Side-chain swaps in a nanobody against a DUF370 protein

How can a binder cover greasy side chains while satisfying the charges beside them? That is the problem posed by this site on the DUF370 domain-containing protein from Acidaminococcus, where phenylalanine, isoleucine and valine lie among arginine, lysine and aspartate.

Target sequence: MYLHVGNNYVVRCDEIIGIFDIRNKRTNIYRFFLKPRLGTDQVIDLTGDFPAASCVVTRDKIILSGISSRTLRKR

Starting nanobody sequence: EVQLVESGGGLVQAGGSLRLSCAASGFSIINYFFDWYRQAPGKQRVVVASIGIGGRTSYSNSVKGRFTISRDNAKNTVYLQMNSLKPEDTAVYYCAAQFLNDQTDKLEAYWGQGTQVTVSS

Predicted complex (target, then binder):
Amino acid sequence: MYLHVGNNYVVRCDEIIGIFDIRNKRTNIYRFFLKPRLGTDQVIDLTGDFPAASCVVTRDKIILSGISSRTLRKR
Amino acid sequence: EVQLVESGGGLVQAGGSLRLSCAASGFSIINYFFDWYRQAPGKQRVVVASIGIGGRTSYSNSVKGRFTISRDNAKNTVYLQMNSLKPEDTAVYYCAAQFLNDQTDKLEAYWGQGTQVTVSS
């Protein structure tokens, strides 16, 4: 089963570690997990020019999505 | 009871190599992301290498091509092989284990106490 995370990108649901809200940049997830990894090949940024709403963390990749974590979790 | 213990630091001349170890006890590392951070005197702690649960690695530009992070889940240990060392690599090196808790939306992290690496010119 696959989750569509924006920009025609899909991830296998069984590879997903978690889906996290990153709009608040003061959170520990943003500050200590995501921010140090930005600009590396672990992060696939699907947001282009607009703000990321969520990150989808898999075993090996972090996908930045413009779709909210609440919306993605419902799919 | 949960511990990360770094070892392998020391004094080395420029161009040399060191291998750091981060041994975990009290938990299994299999579902943790690992980072190596370093903190040079008077500077902020920065990540230099990361390894995911599936083994994918990433590196800062300052160490790419010279440092290699690896994990051995059977030995419950993470390594940093540091080659072609430069004086600017002088820092305290810390390993960090990060667990992403999807139920609480929180990062749960363990840190070692650090190991000093000094690279002389």

All structures and binding outcomes here are computed, not measured, and reflect how a structure prediction model judges the interface. Each step ranks a variant against the baseline, the best design so far. Swaps are always in the binder, and numbering runs sequentially along each chain rather than by an antibody scheme.

Q: What does L100M, in CDR3, do to the starting design?

A: The modelled interaction gets weaker, so leucine stays. L100 rests against target F20, F33 and V57. The methionine variant cannot be placed reliably, leaving its contacts unknown, but a branched side chain may suit this hydrophobic patch better than a long, flexible one.

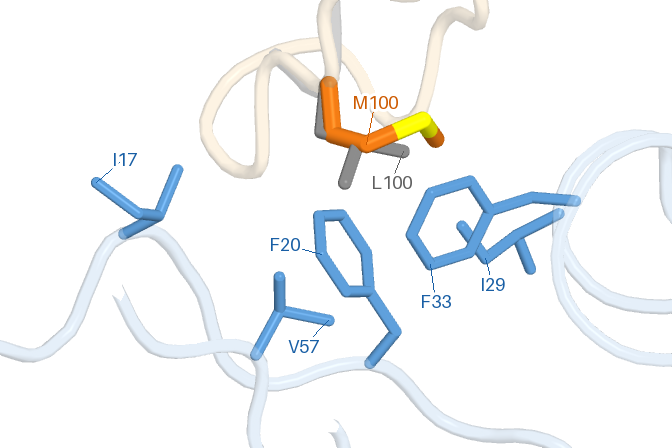
L100M near target F20, F33 and V57, with the old side chain gray, the new one orange and target residues blue. Here and below, any dashes link polar atoms that lie close in one sampled model; the text counts only contacts that most of the models share.

Q: How does T57A, in CDR2, compare?

A: It strengthens the modelled interaction and enters the baseline. Threonine only grazes target D41 and Q42, and alanine makes no lasting contact. Elsewhere, binder F33 gains packing against target R59, while binder G54 loses its backbone hydrogen bond to that residue. These contacts do not clearly explain the gain.

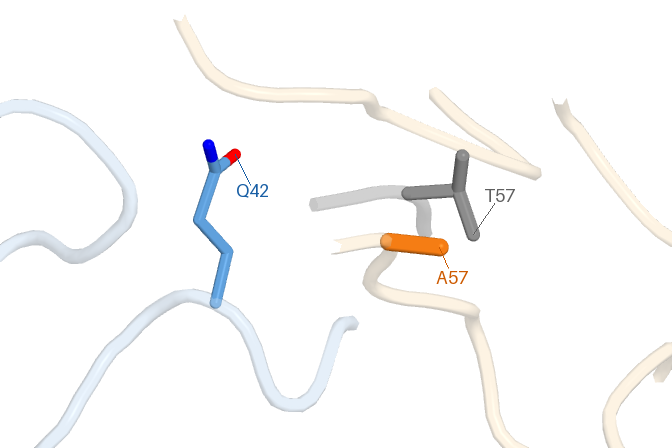
T57A beside target Q42.

Q: What follows from S58R, next along CDR2?

A: The modelled interaction becomes much weaker, and serine is kept. S58 lies against target D41 and Q42, whereas the arginine variant yields no trustworthy binding geometry. A nearby aspartate might seem to invite a positive charge, but there may be too little room for so long a side chain.

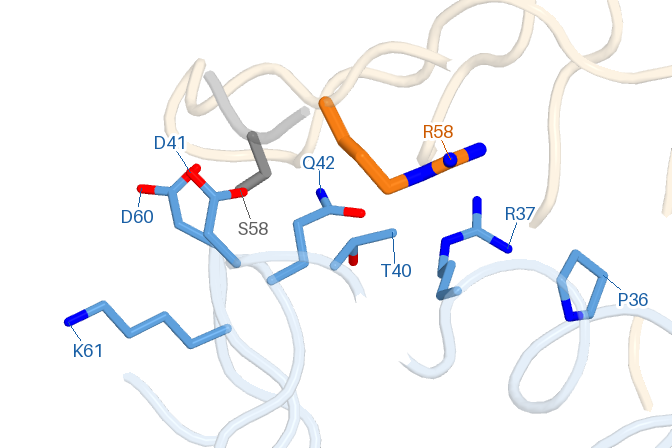
S58R with target T40, D41 and Q42.

Q: Does R56K, also in CDR2, make a difference?

A: The modelled interaction is about the same, so arginine stays. Both residues lie against target D60 and hydrogen-bond to it through their backbone, which plausibly makes them interchangeable here. Binder D102 loses a hydrogen bond to the target I19 backbone at no evident cost.

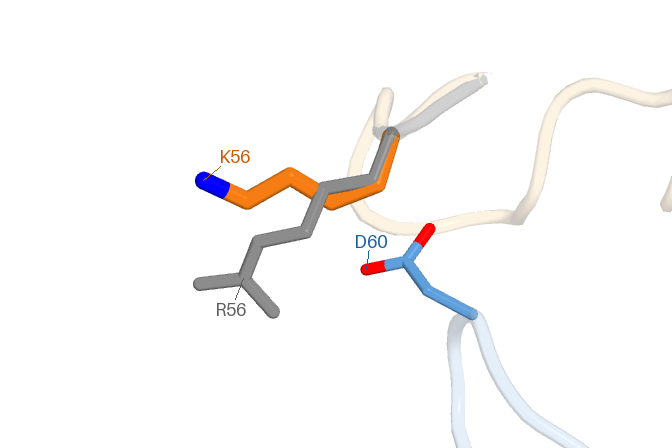
R56K beside target D60.

Q: What happens with D105Q, in CDR3?

A: This step makes the modelled interaction much stronger and is carried forward. Aspartate forms a salt bridge with target R73; glutamine instead hydrogen-bonds to the backbone of target I19 and packs against target F20. Elsewhere, binder G54 regains its backbone bond to target R59, binder S58 hydrogen-bonds to target Q42, and binder L100 reaches target I29. Fitting against the target strand appears to be worth more than the charge pair.

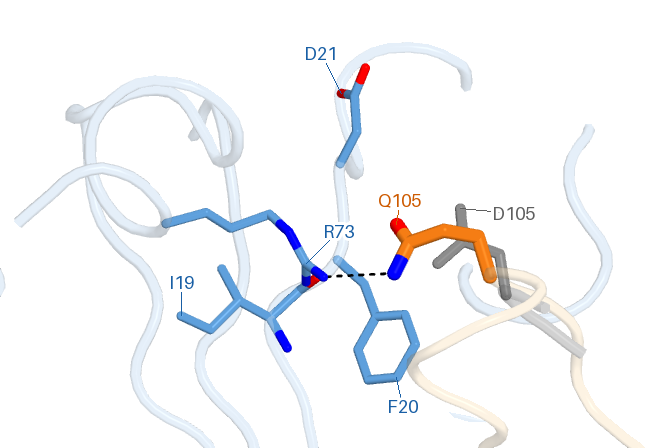
D105Q among target I19, F20, D21 and R73.

Q: Where does G52L, in CDR2, rank?

A: The modelled interaction gets stronger, and G52L joins T57A+D105Q in the baseline. Glycine scarcely reaches the target, while leucine settles against target Q42, D60 and K61, probably filling a gap along their carbon-bearing portions. The loop's contacts shift too: binder R56 gains a salt bridge with target D60, while binder I53, G54 and G55 give up backbone hydrogen bonds.

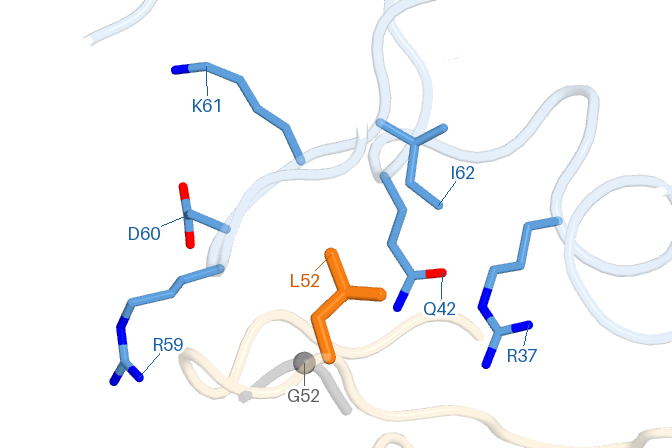
G52L with target Q42, R59, D60 and K61.

Q: What is the effect of L100N, in CDR3?

A: A much weaker modelled interaction results, so the swap is dropped. Asparagine hydrogen-bonds to the target I17 backbone and touches target I17 and F20, but loses leucine's hold on target F33 and V57. Binder Q98 also loses its hydrogen bonds. Together with L100M, this suggests that the patch needs both leucine's nonpolar character and its shape.

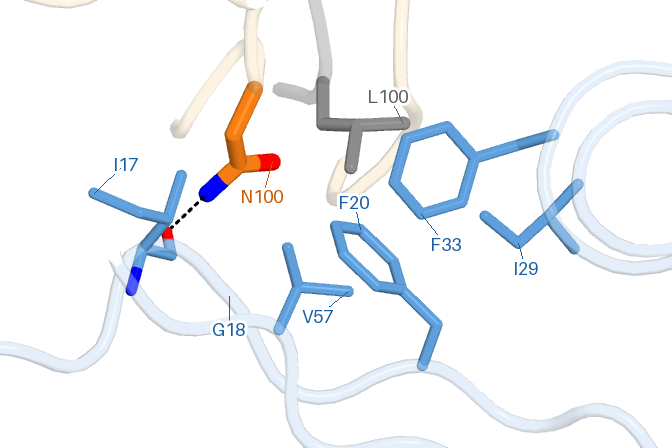
L100N among target I17, F20, F33 and V57.

Q: How does the design respond to E108Q, in CDR3?

A: The modelled interaction holds level, and the baseline stands. Neither side chain keeps contact with the target, so the charge removed probably has little role at the interface.

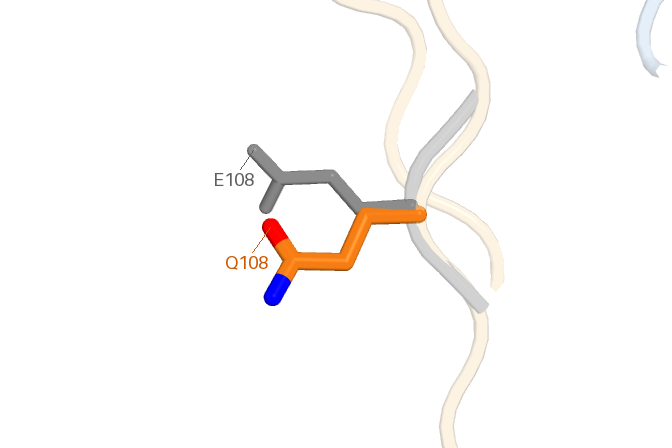
E108Q, with no target residue close enough to draw.

Q: What comes of I51Y, in CDR2?

A: It weakens the modelled interaction, and isoleucine remains. Both residues merely brush target Q42, so the contacts do not explain the loss. The larger ring might disturb the nanobody's own packing beneath the loop.

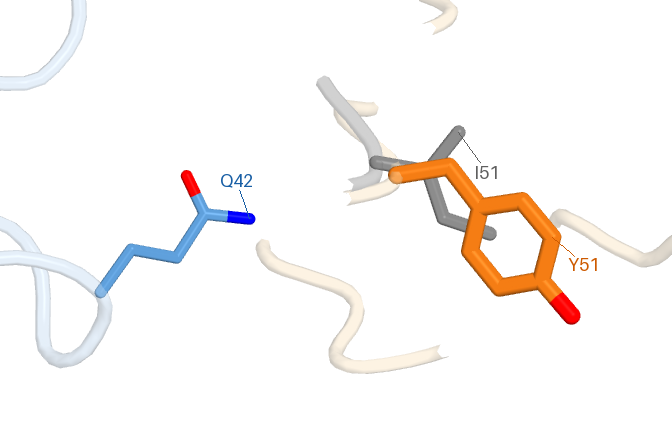
I51Y near target Q42.

Q: How does Q105I, in CDR3, fare?

A: There is little change in the modelled interaction, and glutamine stays. Isoleucine gives up the hydrogen bonds to target R73 and the target I19 backbone but still lies against target F20. Glutamine and isoleucine share that packing and aspartate lacks it, so covering the ring, or shedding the negative charge, may matter more than hydrogen bonding.

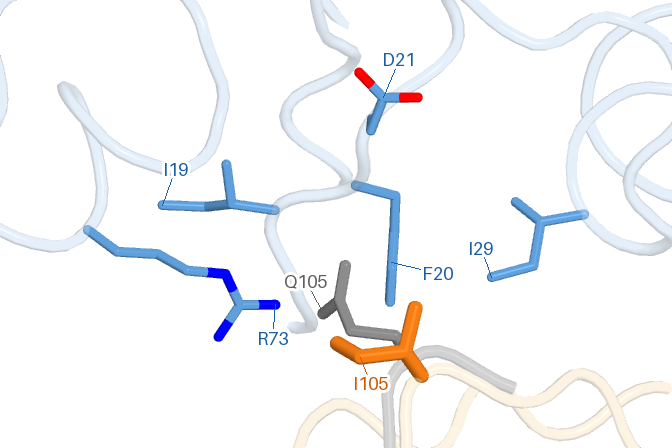
Q105I with target I19, F20 and R73.

Q: And Q98L, near the start of CDR3?

A: The modelled interaction is essentially unchanged, so the swap is not kept. Glutamine hydrogen-bonds to target R37 and the target F32 backbone, while leucine only skims that helix. Such bonds may bring little net benefit, since polar groups must give up water to form them.

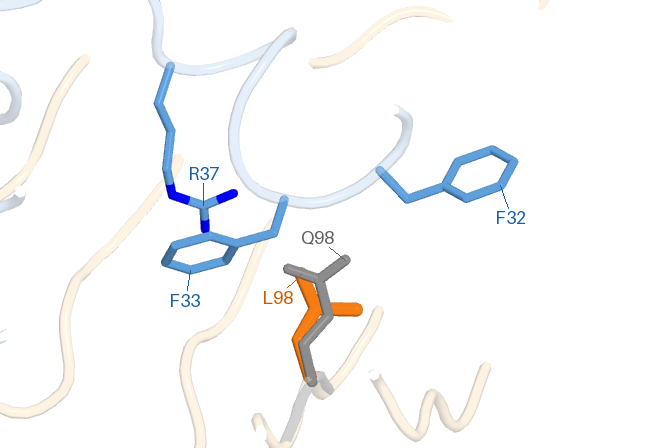
Q98L beside target F32, F33 and R37.

Q: What does L52Y do in CDR2?

A: The modelled interaction gets weaker, leaving leucine in place. Tyrosine keeps the contacts with target Q42, D60 and K61 and adds target R59 and I62, but binder R56 loses its salt bridge to target D60. Leucine outranks both glycine and tyrosine, perhaps because it fills the space without displacing its neighbours.

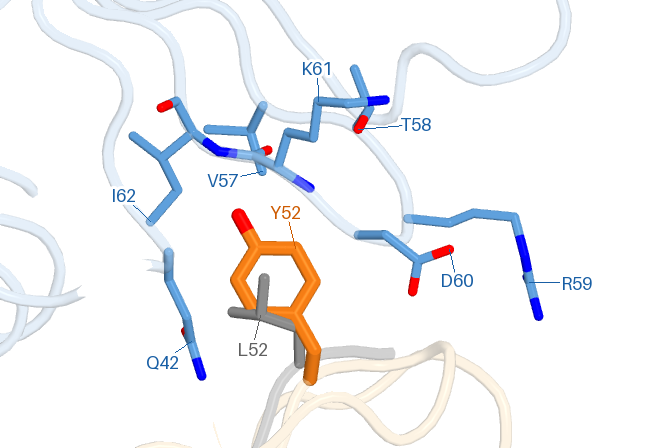
L52Y among target Q42, R59, D60, K61 and I62.

Q: What is the result of D102W, in CDR3?

A: The modelled interaction weakens sharply, and aspartate is retained. D102 sits against target G18, hydrogen-bonds to the target I19 backbone and forms a salt bridge with target R73. Tryptophan loses all of this and hardly reaches target F20. The position seems to call for a small, negatively charged hydrogen-bond acceptor.

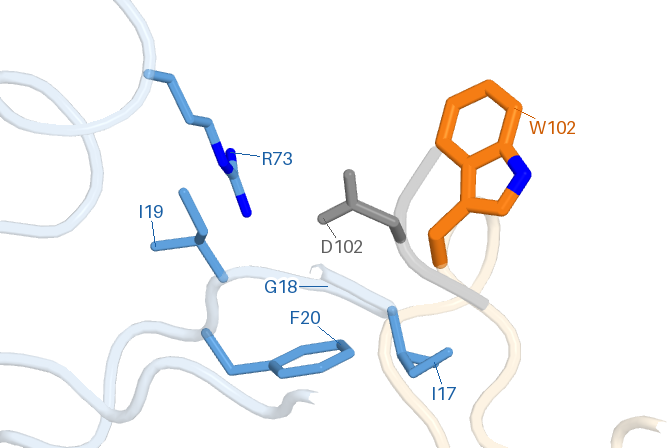
D102W with target G18, I19, F20 and R73.

Q: Does F34L, in CDR1, alter the ranking?

A: The modelled interaction stays much as it is, and so the baseline keeps phenylalanine. F34 makes only glancing contact with target R37, and leucine has no steady partner, so little appears to be at stake.

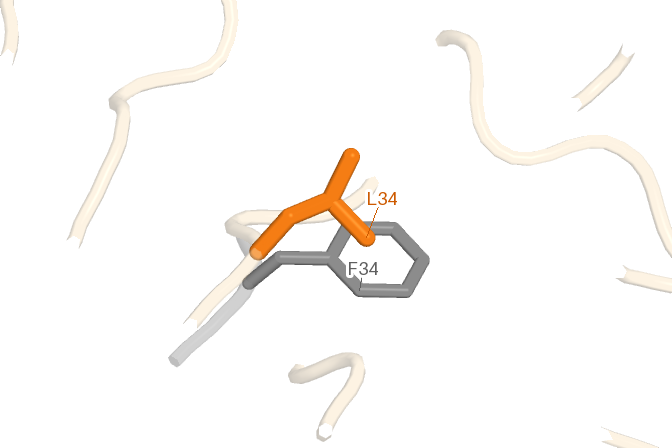
F34L, with no target residue near enough to show.

Q: How does L107V, in CDR3, compare?

A: It leaves the modelled interaction about level and is not adopted. Leucine lies against target N28 and F32. Valine also reaches target I29 and F33, and its backbone hydrogen-bonds to target N28. Meanwhile binder S58 loses its packing against target T40 and its hydrogen bond to target Q42, so gains and losses may cancel.

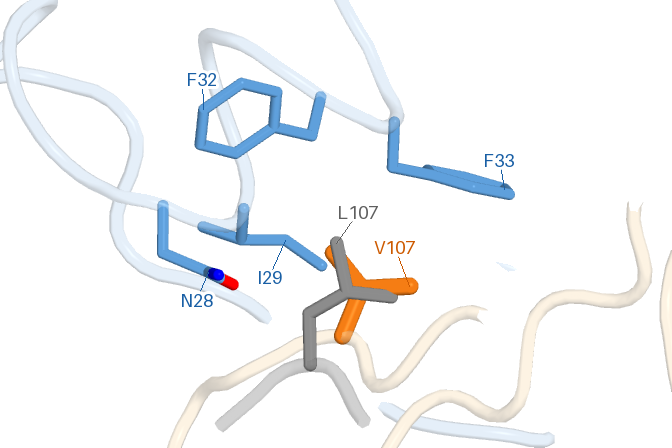
L107V beside target N28, I29, F32 and F33.

Q: What about A57S, in CDR2?

A: No clear change appears in the modelled interaction, and alanine stays. Both residues only graze target D41 and Q42. Since serine matches alanine, threonine's disadvantage may come from its branching rather than its hydroxyl group.

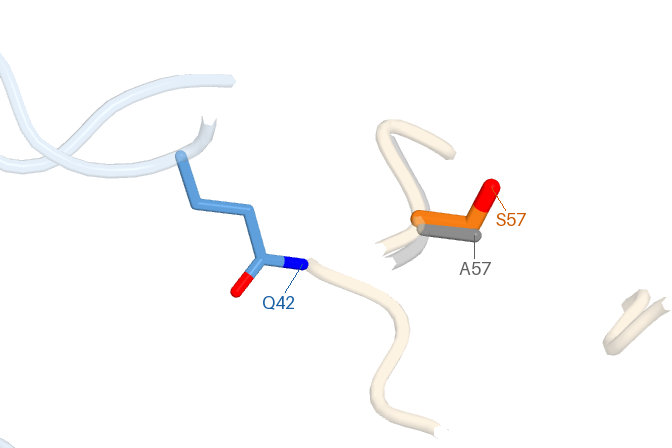
A57S near target Q42.

Q: What happens with F33V, in the binder's CDR1?

A: The modelled interaction is roughly as strong as before, and the baseline is unchanged. Phenylalanine spans target I17, F33 and V57, while valine reaches only target F33. Binder I53 regains a backbone hydrogen bond with target R59, which may offset the lost packing.

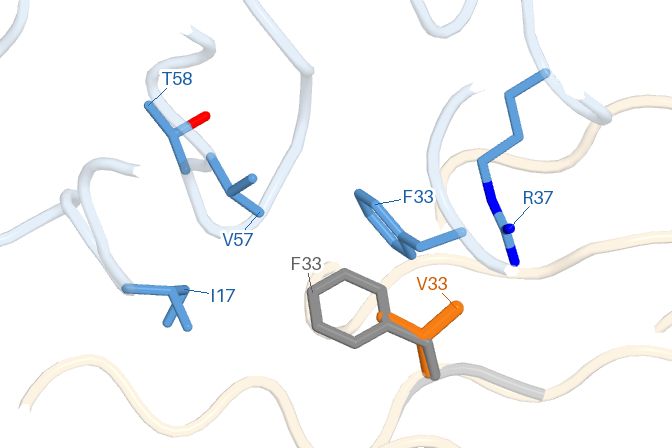
Binder F33V with target I17, F33 and V57.

Q: Where does L107R, in CDR3, fall?

A: The modelled interaction hardly moves, so leucine remains. Arginine keeps the contact with target F32 but not target N28, and binder Q98 loses its hydrogen bond to target R37. Leucine, valine and arginine can all lay carbon atoms against the target ring, which may be all this position needs.

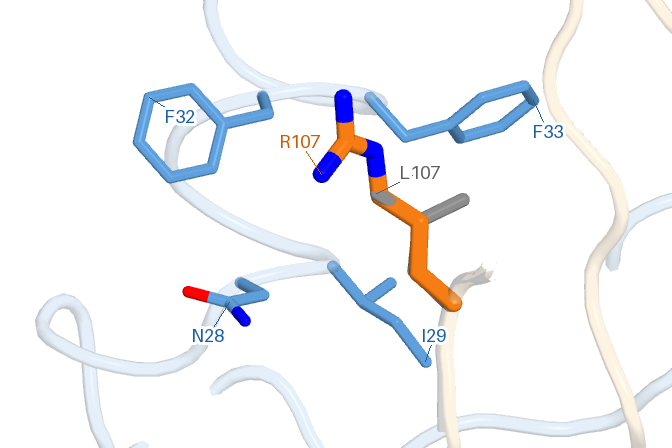
L107R beside target N28 and F32.

Q: What follows from I53D, in CDR2?

A: The modelled interaction gets weaker, and isoleucine is kept. I53 packs against target I17 and R59. Aspartate still touches the arginine and forms a salt bridge with it, but loses target I17. The charge pair apparently fails to repay the lost hydrophobic contact.

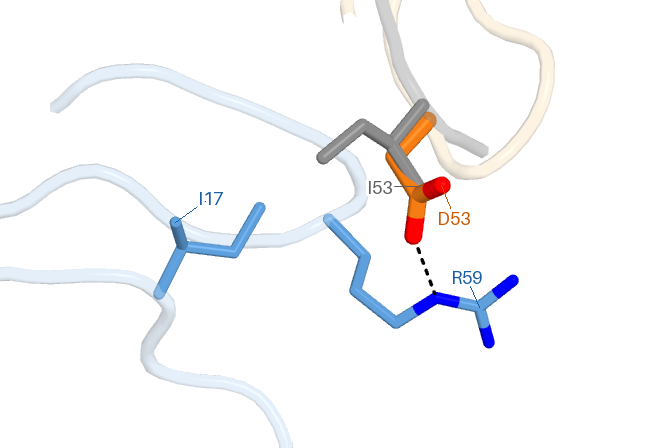
I53D with target I17 and R59.

The best design in the series is G52L+T57A+D105Q. Its modelled interaction is much stronger than that of the start, and its interface is predicted with confidence.

Final nanobody sequence: EVQLVESGGGLVQAGGSLRLSCAASGFSIINYFFDWYRQAPGKQRVVVASILIGGRASYSNSVKGRFTISRDNAKNTVYLQMNSLKPEDTAVYYCAAQFLNDQTQKLEAYWGQGTQVTVSS

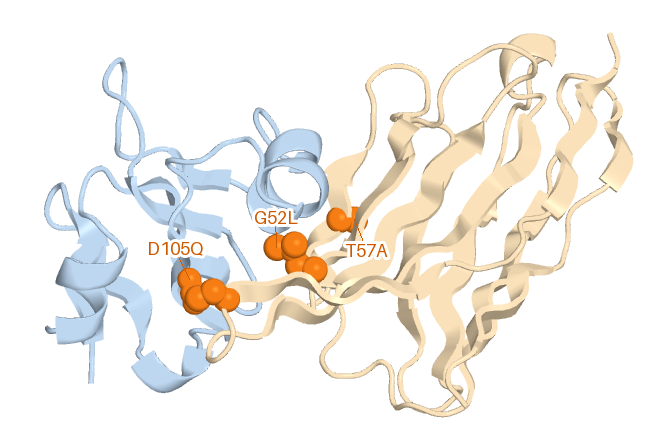
The whole final complex, with the target pale blue, the binder pale orange and the side chains of G52L+T57A+D105Q as orange spheres.

In CDR3, the predictions favor leucine at binder position 100 against target F20, F33 and V57, and aspartate at 102 to meet target R73 and the target I19 backbone. At binder position 105 they favor an uncharged side chain, glutamine or isoleucine, that covers target F20. In CDR2, they favor a medium-sized nonpolar residue at 52 against target Q42, D60 and K61, isoleucine at binder position 53 against target I17 and R59, and small residues at binder positions 57 and 58. Binder positions 33, 34, 56, 98, 107 and 108 tolerate the single swaps tried.

The predictions disfavor tyrosine at binder positions 51 and 52, arginine at 58, tryptophan at 102, and methionine or asparagine at 100. They also argue against trading hydrophobic packing at 53 or 100 for a new salt bridge or hydrogen bond.